Student: An aspartate sits beside a patch of leucine and isoleucine side chains on our target, the alkaline shock family protein YloU from Pseudonocardiaceae.

The target sequence is: MTSDLDADLIAAAVRAVPEVSGLDSGRFGDIATYLPGRRVVGVRIRPEEIAIGVISRYPASVAEVASAVRAAIGRGDRPVRVAVMDMVLPATAPAALGRLAVKEEHS

The starting binder, a nanobody, is: QLQLVESGGGLVQAGGSMRLSCAASRNVAGYVVGWHRQAPGKQRELVAKIFYAVTSYADSVKGRFTISRDNTKNTVYLQMNSLKVEDTAVYYCAAQPVGSFSSYWGQGTQVTVSS

How do they meet?

Tutor: Every structure and outcome here is computed, and none is confirmed by experiment. Numbering runs sequentially along each chain, without an antibody scheme. That aspartate is the target's Asp6. Of the nanobody's three binding loops, CDR2 covers the greasy patch of Leu9, Ile10, Ile50 and Ile73, while CDR1 reaches Asp6 and the target loop around Asp77, and CDR3 touches Ile45.

Student: The binder's Phe51, in CDR2, rests against the target's Ile10 and Ile50. Which way does F51L move binding?

Tutor: Upward: predicted binding improves, and this variant becomes the parent, the design that further mutations build on. Leu51 keeps Ile10 and trades Ile50 for Asp6. Elsewhere, the binder's Gly99 gains a backbone hydrogen bond to Asp6, although its Ala29 and Tyr52 lose some contacts with the target loop. The smaller side chain may let the binder settle differently.

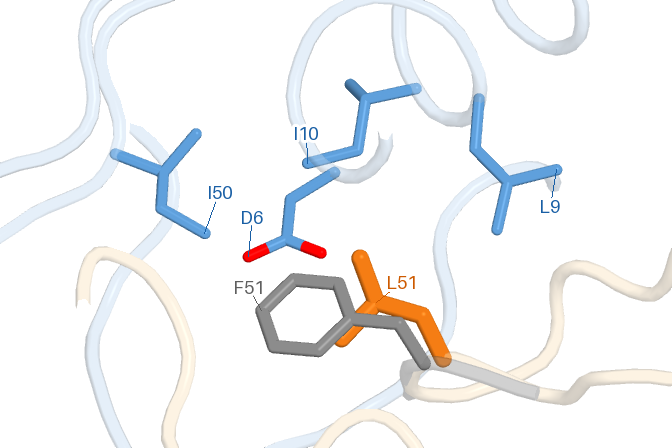
F51L, with the old side chain gray, the new one orange, and target residues Asp6, Leu9, Ile10 and Ile50 blue. Here and below, any dashes link polar atoms that lie close in one sampled model; the text follows the consensus of the predictions, so the two can differ.

Student: Val98, in CDR3, lies against the target's Ile45 and Arg78. Could V98P boost binding?

Tutor: No, predicted binding falls sharply, and no reliable arrangement of the complex emerges. Proline restricts the backbone and removes its amide hydrogen, which may distort CDR3.

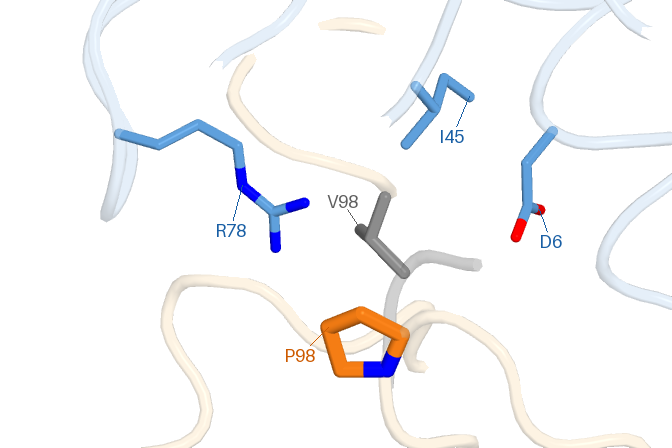
V98P, with target residues Asp6, Ile45 and Arg78.

Student: Tyr52, in CDR2, contacts the target's Ile50, Ile73, Arg75 and Gly76 and hydrogen-bonds to Asp77. Is Y52W likely to gain or lose affinity?

Tutor: It is predicted to lose affinity. Tryptophan keeps that packing but loses the hydrogen bond, and the binder's Leu51 slips off Asp6. Tyrosine's hydroxyl probably supplies something a larger ring cannot replace.

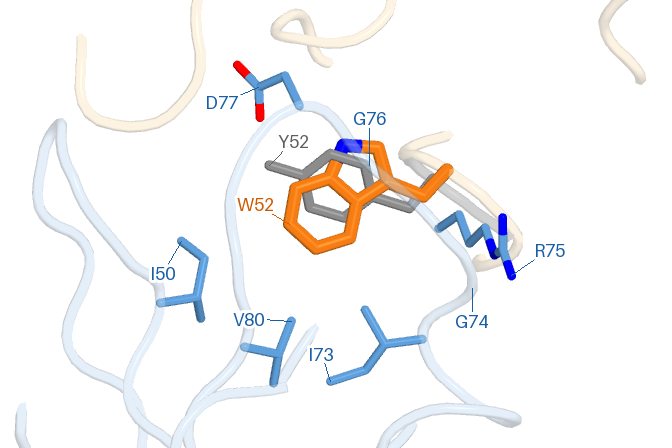
Y52W, with target residues including Ile50, Ile73 and Asp77.

Student: Gly99, in CDR3, bonds through its backbone to the target's Asp6. Does the G99K variant bind more tightly or more loosely than the parent?

Tutor: Far more loosely, by prediction, with no dependable placement on the target. A positive charge near an aspartate looks attractive, but this loop may need a backbone shape that lysine adopts poorly.

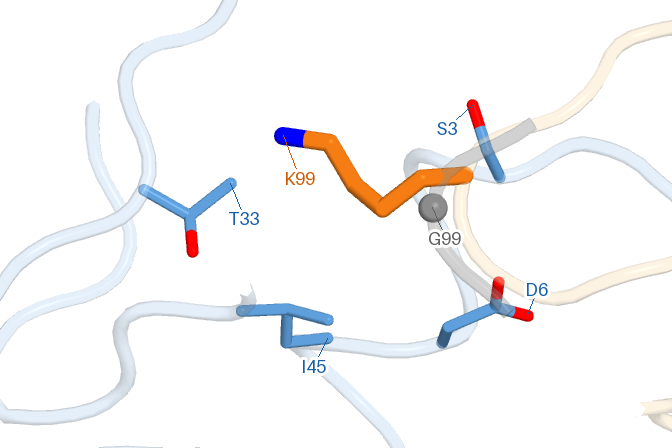
G99K, with target residues Ser3, Asp6, Thr33 and Ile45.

Student: G99N replaces the same glycine, with its bond to Asp6. In which direction does binding go?

Tutor: Predicted binding goes up, and G99N joins F51L in the parent. Asn99 keeps the backbone bond and adds contact with the target's Ile45. Asparagine also tolerates some backbone shapes typical of glycine, so it may add packing while preserving the loop.

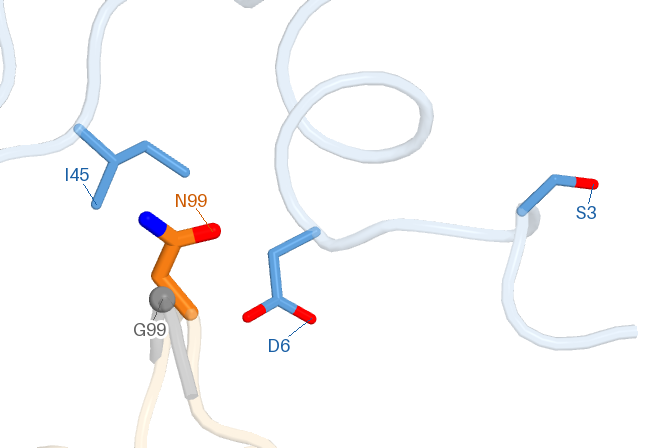
G99N, with target residues Ser3, Asp6 and Ile45.

Student: With the binder's Asn99 now touching Asp6 and Ile45, could N99S strengthen binding?

Tutor: No, it is expected to weaken binding greatly, and the binder's position becomes uncertain. Serine may offer neither asparagine's reach nor glycine's backbone freedom. Being small and polar seems insufficient here.

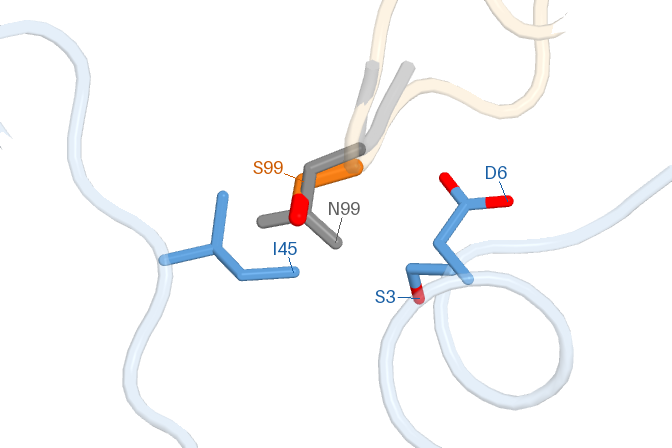
N99S, with target residues Ser3, Asp6 and Ile45.

Student: Val32, in CDR1, only grazes the target's Asp6. Should V32E gain or lose affinity?

Tutor: The prediction is a large loss. There is no trustworthy complex to inspect, but repulsion between the new glutamate and Asp6 is a plausible cause.

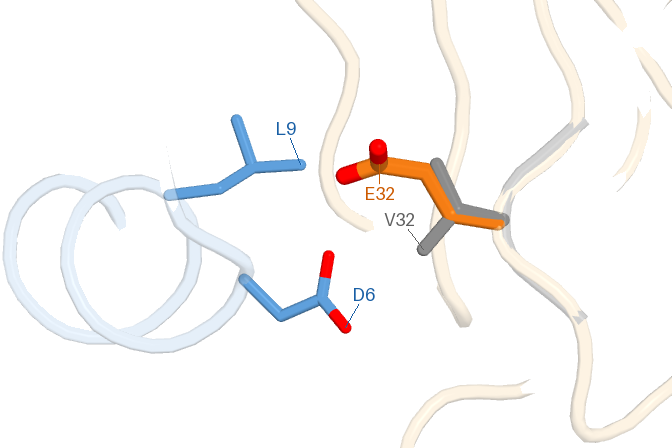
V32E laid onto the earlier design's pose, with target residues Asp6 and Leu9.

Student: The binder's Tyr52 now sits against the target's Ile50, Ile73 and Gly76, still bonded to Asp77. Is binding tighter or looser with Y52G?

Tutor: Much looser, as modelled, with no convincing fit. Glycine removes both ring and hydroxyl, presumably leaving the isoleucines uncovered and Asp77 without its partner.

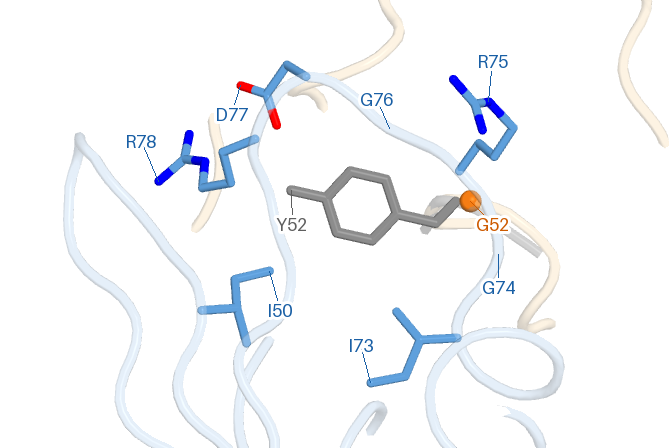
Y52G laid onto the earlier design's pose, with target residues including Ile50, Ile73 and Asp77.

Student: Thr55, in CDR2, lightly brushes the target's Leu9. Which way does T55W shift binding?

Tutor: Steeply downward in the prediction, which cannot place the binder reliably. Tryptophan may be too bulky for this part of CDR2, though threonine's slight contact does not explain so large a loss.

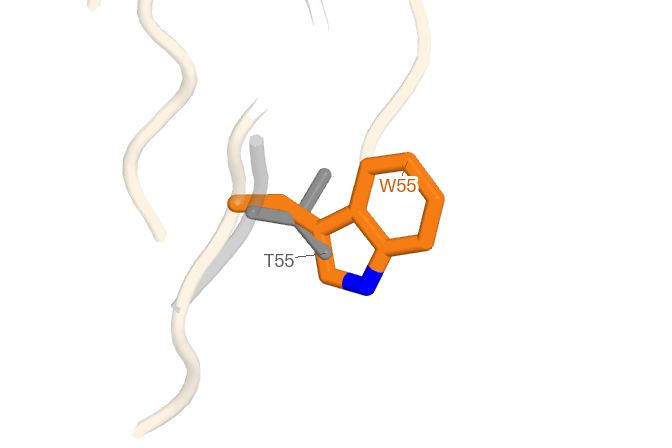
T55W laid onto the earlier design's pose, with no target residue close enough to be drawn.

Student: Gly30, in CDR1, just reaches the target's Asp77. Could G30Y improve binding?

Tutor: No, computed binding is far weaker, and the complex is poorly defined. The ring may crowd the target loop, or CDR1 may need glycine's flexibility. This trial cannot separate the two.

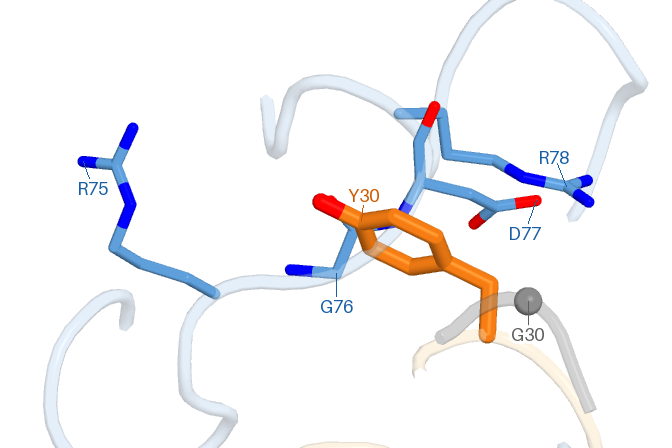
G30Y laid onto the earlier design's pose, with target residues Arg75 through Arg78.

Student: Y52N puts an amide where the binder's tyrosine meets Ile50, Ile73, Gly76 and Asp77. Does affinity rise or fall?

Tutor: It is predicted to fall a long way, with no clear bound arrangement. Asparagine can form hydrogen bonds, but it is probably too short and polar to cover the isoleucines and reach Asp77.

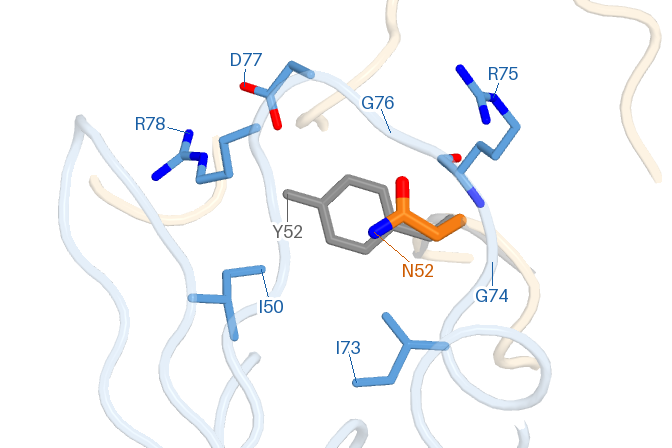
Y52N laid onto the earlier design's pose, with target residues including Ile50, Ile73 and Asp77.

Student: The binder's Val32 still has only a glancing contact with the target's Asp6. Does V32K make binding tighter or looser?

Tutor: Tighter, by prediction, so V32K is carried forward with F51L/G99N. Lys32 forms a salt bridge with Asp6. Since glutamate at this position has the opposite effect, complementary charge is the likely reason.

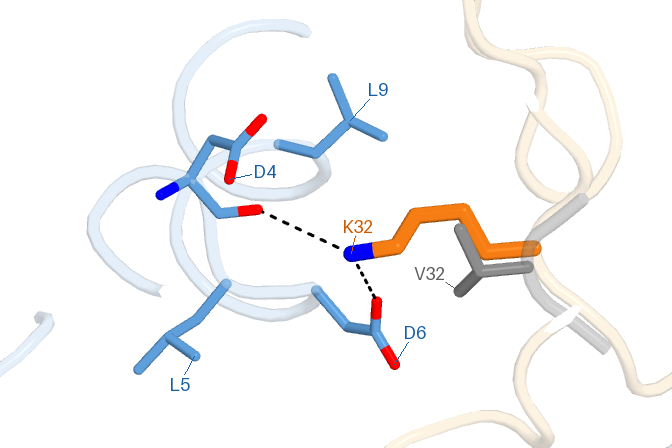
V32K, with target residues Asp4, Leu5, Asp6 and Leu9.

Student: Ala29, in CDR1, skims the target's Gly76 and Asp77. Does A29S move binding in either direction?

Tutor: Predicted binding stays about level, and the parent keeps alanine. Ser29 touches the same residues just as lightly, while the binder's Tyr52 adds contact with the target's Gly74. The new hydroxyl apparently finds little to do at this edge.

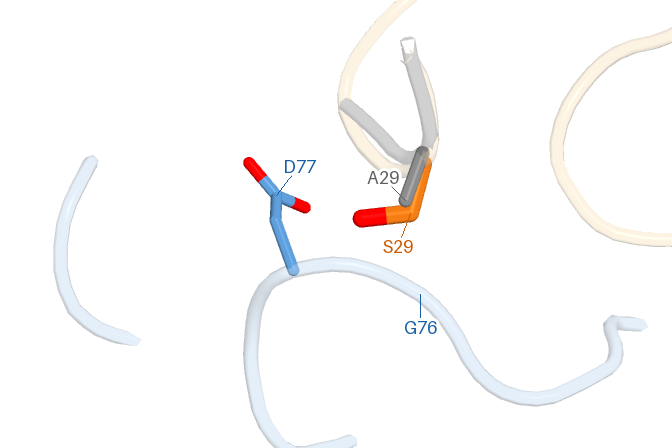
A29S, with target residues Gly76 and Asp77.

Student: In this parent, the binder's Val98 makes only faint contact with the target's Asp6, Ile45 and Arg78. Could V98I boost binding?

Tutor: No, it greatly reduces predicted binding. Ile98 does press against Asp6 and Ile45, so the contacts do not readily explain the loss. Closer packing alone is no guarantee of a better design.

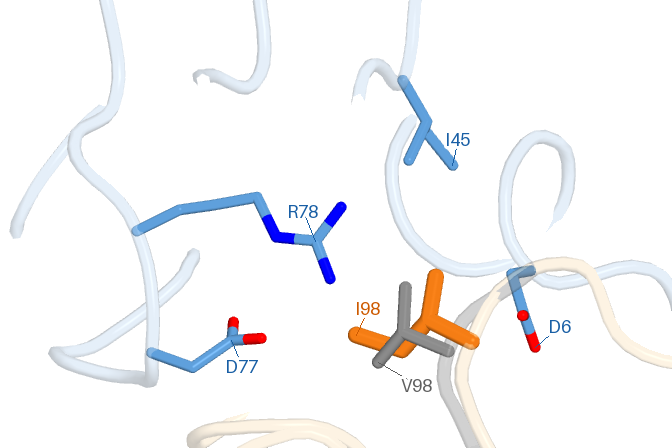
V98I, with target residues Asp6, Ile45, Asp77 and Arg78.

Student: The binder's Tyr52 still covers Ile50, Ile73 and Gly76 and bonds to Asp77. Would Y52K gain or lose affinity?

Tutor: It is expected to lose heavily, and no credible docking emerges. Lysine could in principle pair with Asp77, but a flexible, charged chain is probably a poor substitute for a ring against the isoleucines.

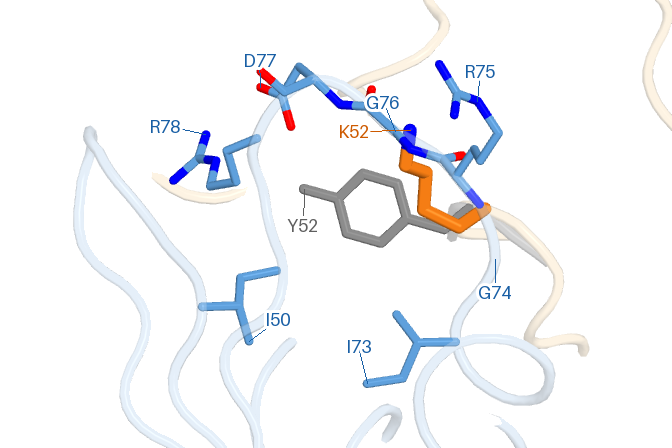
Y52K laid onto the earlier design's pose, with target residues including Ile50, Ile73 and Asp77.

Student: Suppose Y52G removes that same tyrosine, with those same contacts, now that the parent has Lys32. Is binding tighter or looser?

Tutor: Far looser in the prediction, again without a settled position on the target. The added salt bridge does not appear to compensate for losing the tyrosine.

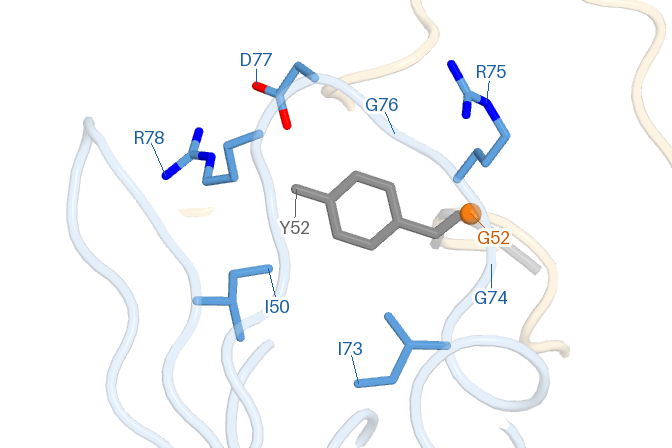
Y52G laid onto the earlier design's pose, with target residues Ile50 and Ile73 through Arg78.

Student: Which design ranks best overall?

Tutor: V32K/F51L/G99N, which has a confidently modelled interface and is predicted to bind far better than the start.

Its sequence is: QLQLVESGGGLVQAGGSMRLSCAASRNVAGYKVGWHRQAPGKQRELVAKILYAVTSYADSVKGRFTISRDNTKNTVYLQMNSLKVEDTAVYYCAAQPVNSFSSYWGQGTQVTVSS

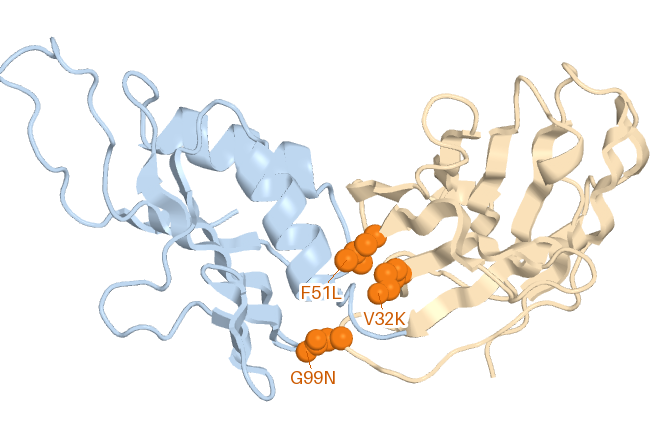
The whole final complex, with the target pale blue, the binder pale orange and the side chains changed by V32K/F51L/G99N as orange spheres.

Student: What does this target want from a binder?

Tutor: The predictions favor a hydrophobic CDR2 flanked by polar partners for the target's Asp6. The binder's Tyr52 lays a ring against Ile50, Ile73 and Gly76 and hydrogen-bonds to Asp77, and no replacement tried matches it. Around it, modest aliphatic side chains suit the target's helices: the binder's Leu51 meets Asp6, Leu9 and Ile10, and its Val54 meets Leu9, Ala13 and Ile73. Its Ala53 bonds backbone to backbone with Ile73, and its Lys49 rests on Leu9, though no trial tests positions 49, 53 or 54.

Facing Asp6, the predictions favor a positive lysine at binder position 32 and asparagine at 99, which bonds through its backbone and also reaches Ile45. They disfavor a negative charge at 32, lysine or serine at 99, proline or isoleucine in place of Val98, and the large aromatics tried at 30 and 55. A residue that touches the target only lightly is not necessarily free to change.